The starting design was a 69-residue minibinder that rested its second and third helices against the target, a BetI-type transcriptional repressor C-terminal domain-containing protein from Nocardiopsis gilva.

Target sequence: MKRQPPATGALSVSWILLPVGGRGCQYHFKNRRGLLAGAMAYVDERATRYTTPSAEGTGDESGSGRDGSAADLLREIVLREVQDTPEVRGNSAVWGEMRAAAVFDASLRPLVAEATGRWNAALAAIIRDGQSDGSVPSGVDPARAAARLTTMIEGVSSRWLAGVMTTDEAHALLRDAVDAL

Starting binder sequence: DSAEELYEKAEEWFEEAKERIEDNDDDDEDEVEEAIDELLEKVLRLGFEQGNPFEAILLILRYRRYFRR

Co-folded model of the target and the binder:
Amino acid sequence: MKRQPPATGALSVSWILLPVGGRGCQYHFKNRRGLLAGAMAYVDERATRYTTPSAEGTGDESGSGRDGSAADLLREIVLREVQDTPEVRGNSAVWGEMRAAAVFDASLRPLVAEATGRWNAALAAIIRDGQSDGSVPSGVDPARAAARLTTMIEGVSSRWLAGVMTTDEAHALLRDAVDAL
Amino acid sequence: DSAEELYEKAEEWFEEAKERIEDNDDDDEDEVEEAIDELLEKVLRLGFEQGNPFEAILLILRYRRYFRR
Repeated sequence: MKRQPPATGALSVSWILLPVGGRGCQYHFKNRRGLLAGAMAYVDERATRYTTPSAEGTGDESGSGRDGSAADLLREIVLREVQDTPEVRGNSAVWGEMRAAAVFDASLRPLVAEATGRWNAALAAIIRDGQSDGSVPSGVDPARAAARLTTMIEGVSSRWLAGVMTTDEAHALLRDAVDAL
Repeated sequence: DSAEELYEKAEEWFEEAKERIEDNDDDDEDEVEEAIDELLEKVLRLGFEQGNPFEAILLILRYRRYFRR
């Protein structure tokens, strides 16, 4: 059984903040943007970890109590975006704050757009796999369907964090969305 | 709760940054930006060191919004 340690120096390398010369205003601005970009990368990495199903579903030596299709994988990934743990709630709260801040601060919009694009692309790839294995209809547009799902997750997450819906209610909505592909 | 120490230190550093900026309110943009950068870096590093990364990230977003920078 392997246990992956964090990448050596990954966060410390991403967090370079150097005061430069007495009149380095532009450098301070650049460092601050780099600090935010590193924060977004950390948030993405953690989300990937807690949304990716374990490969240990085989149990062990005997068999493969294995899952089914790419559509089943997609459903699992989407439902894992809402988990009643400090990590998932904290990660989701950071995303909510970044999106709200980008409304008023255009300098944040590229960071939000880049992360959203990677997320959409990841889900679109799974949807294409589902078309290849027959679990997702061939008429579905993967990019558009992924964008609908991530949009739904953001709205559900916002209401869930605000206490408007329970974890079970959030899961029911998300399950319905995946099943409607 | 390890997040309590982060919040207490961040508040101290935030007040220090505000005082530093107020004492220098009319002339030195480099000093203002340095005060903000030091606050954000200290908060983020402490949060990550203590296993409270999301709390630290939320704090730095809040402080950026306060200073409008």

On binder helix 2, E33 and D37 formed salt bridges with target R32, while I36 and L40 lay against it. Binder L44, F48 and helix 3 covered a largely nonpolar target surface that included L35, A39, Y42, V94 and M98. All structures were generated computationally, and effects on binding were predicted from them rather than measured.

The first mutant combined E41→D, R45→K, F48→W and L61→I. Binder F48 had touched target W15 and Y42, L61 had met target E97 and M98, and the other two made only glancing contact. Predicted binding was reduced, so the starting design was kept. The tryptophan retained target Y42 but lost W15, whereas the isoleucine kept both partners, suggesting that the larger ring fitted less well.

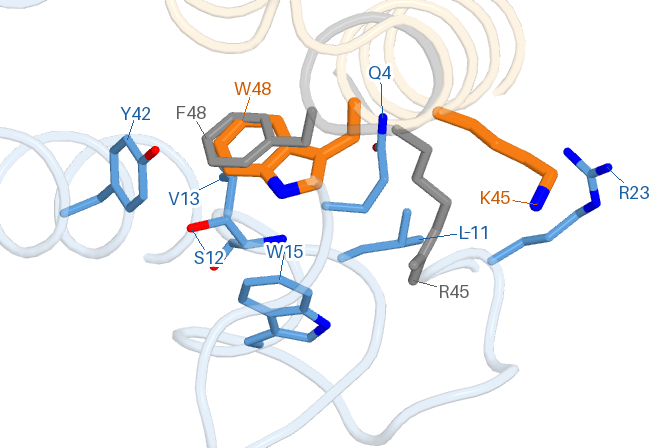
F48→W and R45→K near target V13, W15 and Y42, with old side chains gray, new ones orange and target residues blue. Here and below, any dashes link polar atoms that lie close in one sampled model; only those that persist from model to model count as bonds in the text.

D30→F and F48→H altered an aspartate that grazed target G24 and C25 and the ring lying against target W15 and Y42. The pair was computed to be highly unfavorable and was dropped. The binder could not be placed reliably, leaving no contacts to interpret.

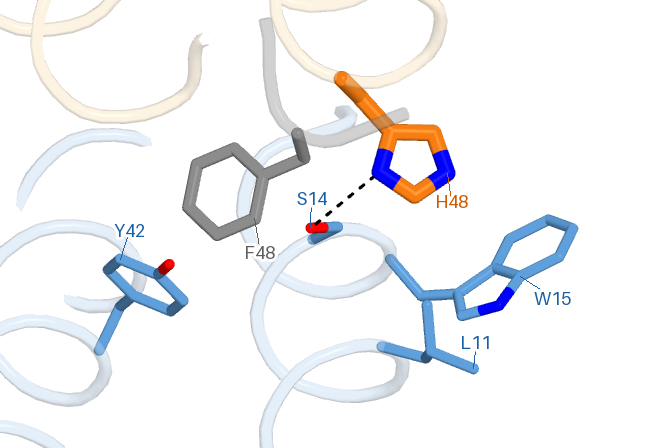
F48→H beside target W15 and Y42.

In the next mutant, D25→E changed a loop residue with no lasting contact, and F54→H replaced a ring surrounded by target Y42, V43, R46, E87, G90, N91 and V94. The modelled interaction got stronger, and both changes were carried forward. Histidine gave up the first three partners but hydrogen-bonded to the side chain and backbone of target N91. A smaller, polar ring probably suited this partly polar site.

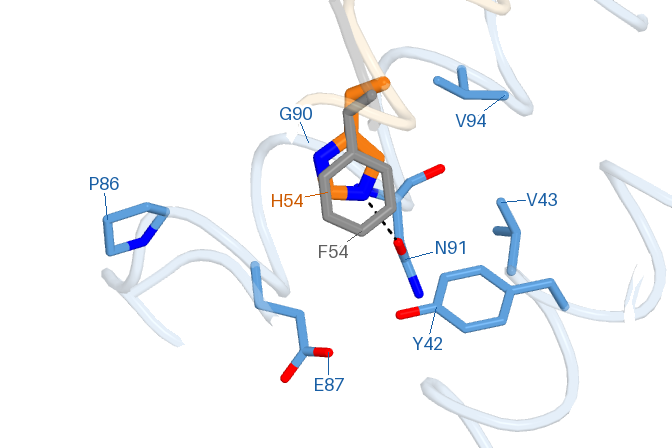
F54→H among target E87, G90, N91 and V94.

D1→S and D30→E involved two aspartates without stable target contacts in the best design so far. Predicted binding was essentially unchanged, and neither was retained. The longer glutamate only brushed target G22 and G24.

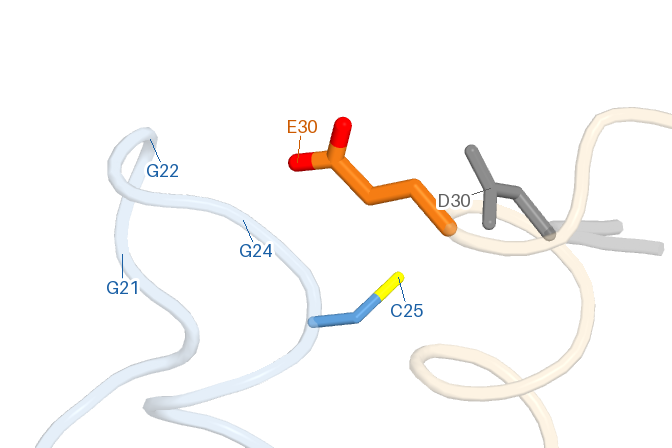
D30→E near target G22 and G24.

L44→I and L61→V replaced two leucines, the first touching target L35 and A39, the second target E97 and M98. This mutant was inferior by the score and was set aside. Isoleucine reached only target L35 and valine only target M98, while binder H54 lost its hydrogen bond to the target backbone. Side chains that branch nearer the backbone may have lacked the reach, although neither change was tested alone.

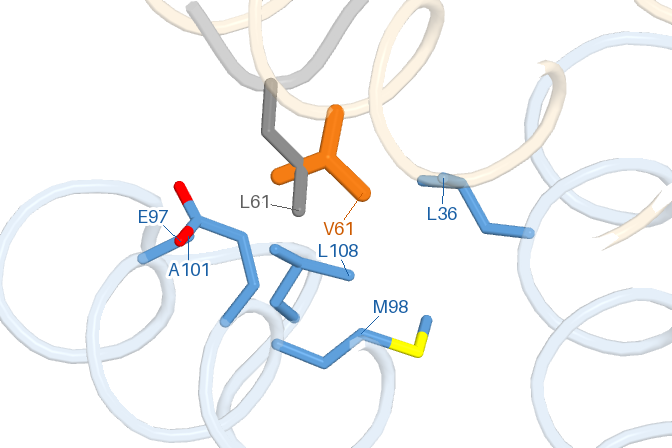
L61→V beside target E97 and M98.

E41→R was paired with L61→I; the glutamate had skimmed target H28 and L35, and the leucine had met target E97 and M98. The computed effect was about neutral, so the pair was not adopted. Arginine reached target V20, isoleucine kept both partners, and binder R62 gained a salt bridge with target E97. Lost packing against target A39 and M40 may have offset the gains.

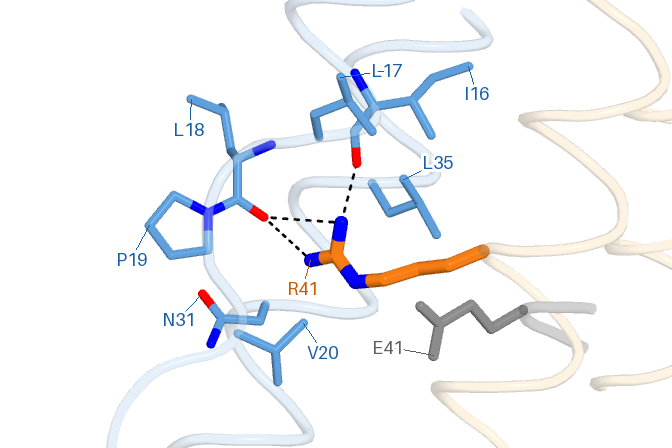
E41→R near target V20 and L35.

E49→W, N52→Y and R69→D all fell at positions lacking a persistent target partner. The modelled interaction stayed much the same, and the best design so far stood. Only the tryptophan reached the target, lightly touching its R3 and S14.

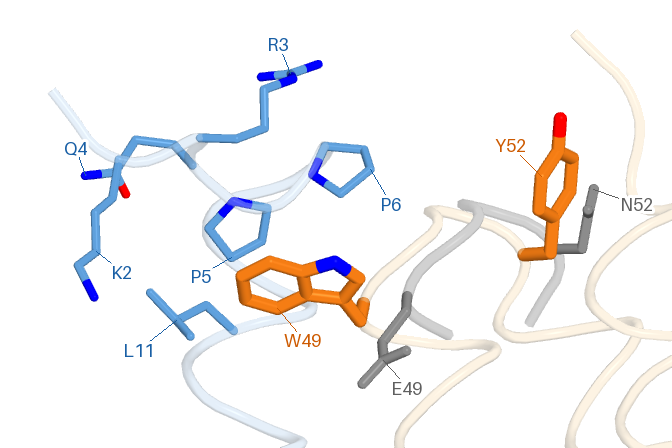
E49→W and N52→Y near target R3, Q4 and P5.

Another mutant carried E49→Q, L58→F and I60→V. Binder L58 had rested on target V94 and E97, I60 had grazed target L36, and E49 had no regular partner. The set was expected neither to help nor to hurt, and was left behind. Phenylalanine added contact with target A93, apparently for little net benefit.

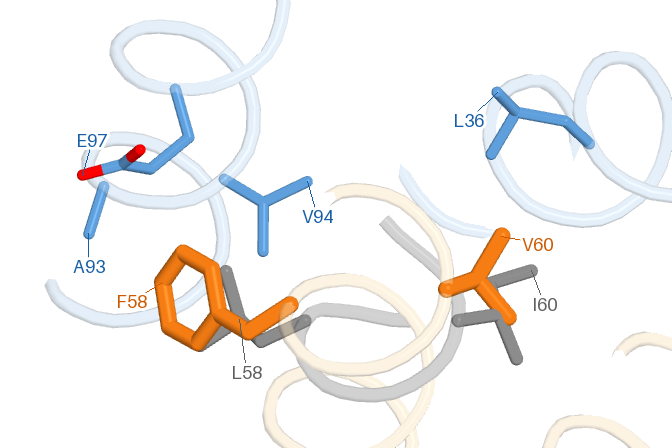
L58→F and I60→V beside target L36, A93, V94 and E97.

D30→E, L46→Y and R64→L followed. Of the old residues, only R64 had engaged the target, through a salt bridge to its D105 and a hydrogen bond to its S107. Predicted binding was improved, making this the best design so far. Leucine settled against target R32 and L36, and binder R68 gained contact with target F104, while E30 and Y46 found no stable partners. Nonpolar packing at position 64 plausibly outweighed the lost polar bonds, which must compete with water, but the change was not isolated.

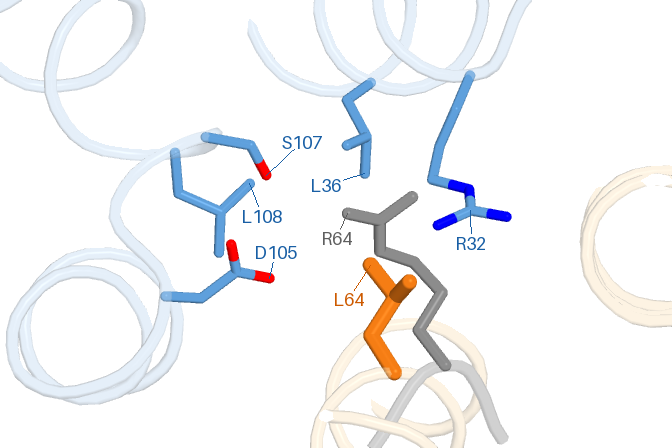
R64→L among target R32, L36, D105 and S107.

D37→Y, L40→R, R45→Q and L58→K were introduced together. Binder D37 had formed a salt bridge with target R32, and L40 had lain against target R32 and L35; R45 had touched target W15, and L58 target V94 and E97. The modelled interaction became much weaker, and the mutant was discarded. Tyrosine moved onto target L35, and the new arginine sat close to target R32. Exchanging attraction for repulsion there was the likeliest cause, though contact with target W15 was also lost.

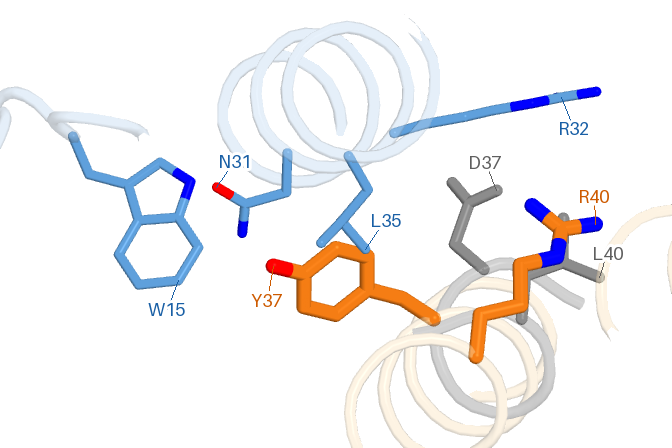
D37→Y and L40→R beside target R32 and L35.

E33→M, R45→Y, L64→F and R68→S spanned the interface. Binder E33 had paired with target R32, R45 had met target W15, L64 target R32 and L36, and R68 target F104 and D105. By the score, the result was far inferior and was not kept. Tyrosine found target V13 and F29, and phenylalanine added target L108. However, methionine touched target R32 without a salt bridge and serine held no contact, losses that may have outweighed the new aromatic packing.

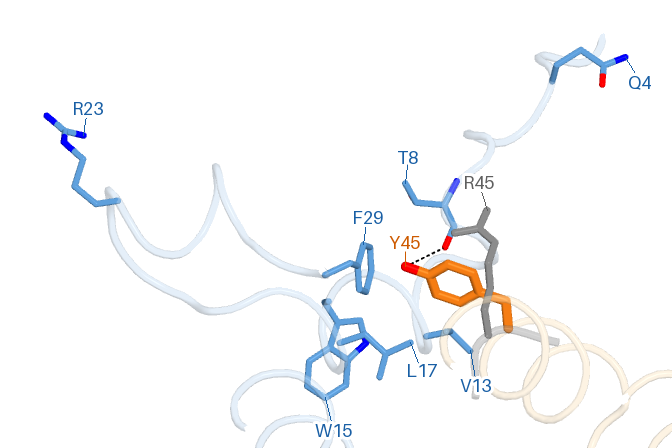
R45→Y near target V13, W15 and F29.

Y7→K, I21→L, V32→R and P53→V included just one contacting position, the proline beside target Y42. The combination was computed to be favorable, and all four changes were retained. Valine still touched target Y42, but the binder shifted, returning L44 and F48 to target A39 and H54 to target E87. This reseating may explain the gain, although the contacts did not reveal which change caused it.

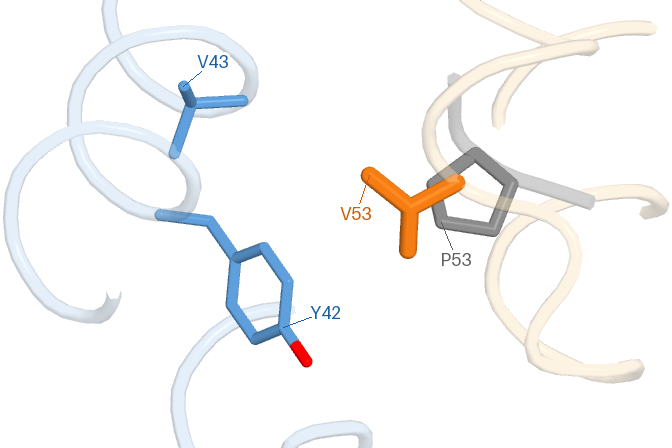
P53→V beside target Y42 and V43.

E34→D, R45→E and V53→F came next. Binder E34 had leaned on target R23, R45 had brushed target L17 and L18, and V53 had met target Y42. Predicted binding was sharply reduced, and the changes were dropped. Aspartate hydrogen-bonded to target H28 and phenylalanine stayed on target Y42, but binder L44 and F48 lost target A39, and I57 lost target M40. The bulky ring may have pushed the helices out of position.

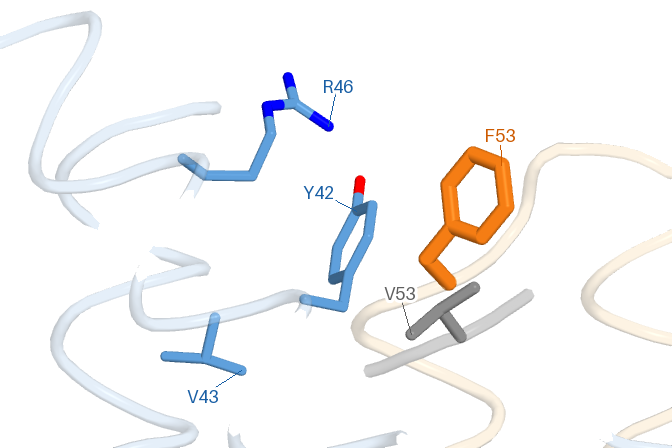
V53→F beside target Y42, V43 and R46.

E34→V and I36→N replaced residues lying against target R23 and R32, respectively. Together they were expected to hurt considerably and were rejected. Neither new side chain held a contact, and binder E33 and D37 both lost their salt bridges to target R32. The isoleucine had perhaps helped position that arginine by supporting its nonpolar stem.

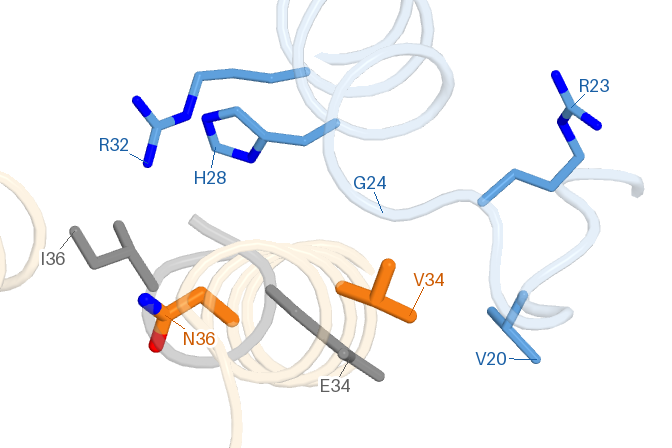
E34→V and I36→N near target R23 and R32.

L44→I and R68→A changed a leucine touching target L35 and A39 and an arginine touching target F104 and D105. The modelled interaction weakened, so neither was kept. Isoleucine again missed target A39, and alanine made no lasting contact; either loss could have been responsible.

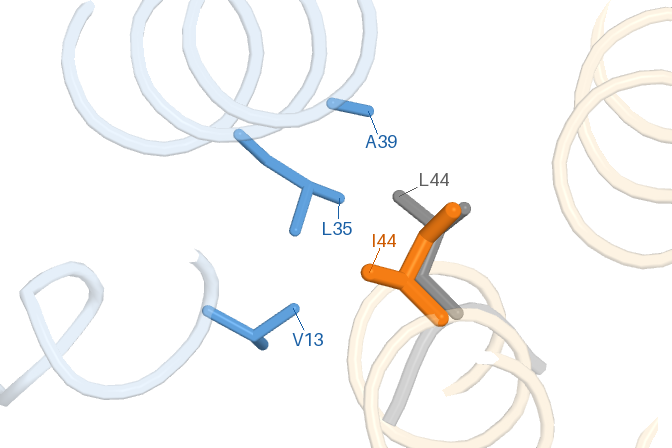
L44→I beside target V13, L35 and A39.

The best design overall carried Y7→K, I21→L, D25→E, D30→E, V32→R, L46→Y, P53→V, F54→H and R64→L. Its interface was confidently modelled, and its predicted binding was greatly improved over the start.

Final binder sequence: DSAEELKEKAEEWFEEAKERLEDNEDDDEEEREEAIDELLEKVLRYGFEQGNVHEAILLILRYLRYFRR

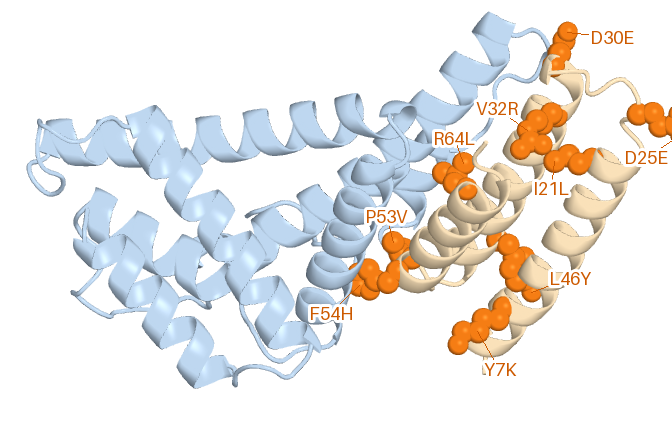
The final complex, with the target pale blue, the binder pale orange and side chains that differ from the start as orange spheres.

The predictions favored a binder that surrounded target R32 with acids at positions 33 and 37 and aliphatic side chains at 36, 40 and 64. Across target L35, A39, Y42, V94 and M98, they favored a nonpolar face made of binder L44, F48, V53, I57, L58 and L61. A hydrogen-bonding histidine at 54 suited target N91, and an arginine at 68 reached target F104 and D105. Because changes always came in groups, individual preferences remained inferences. With that caution, the predictions argued against removing the acids or adding positive charge beside target R32, making position 36 polar, replacing F48 with tryptophan or histidine, shortening R68, and placing isoleucine at 44, a bulky ring at 53 or valine at 61.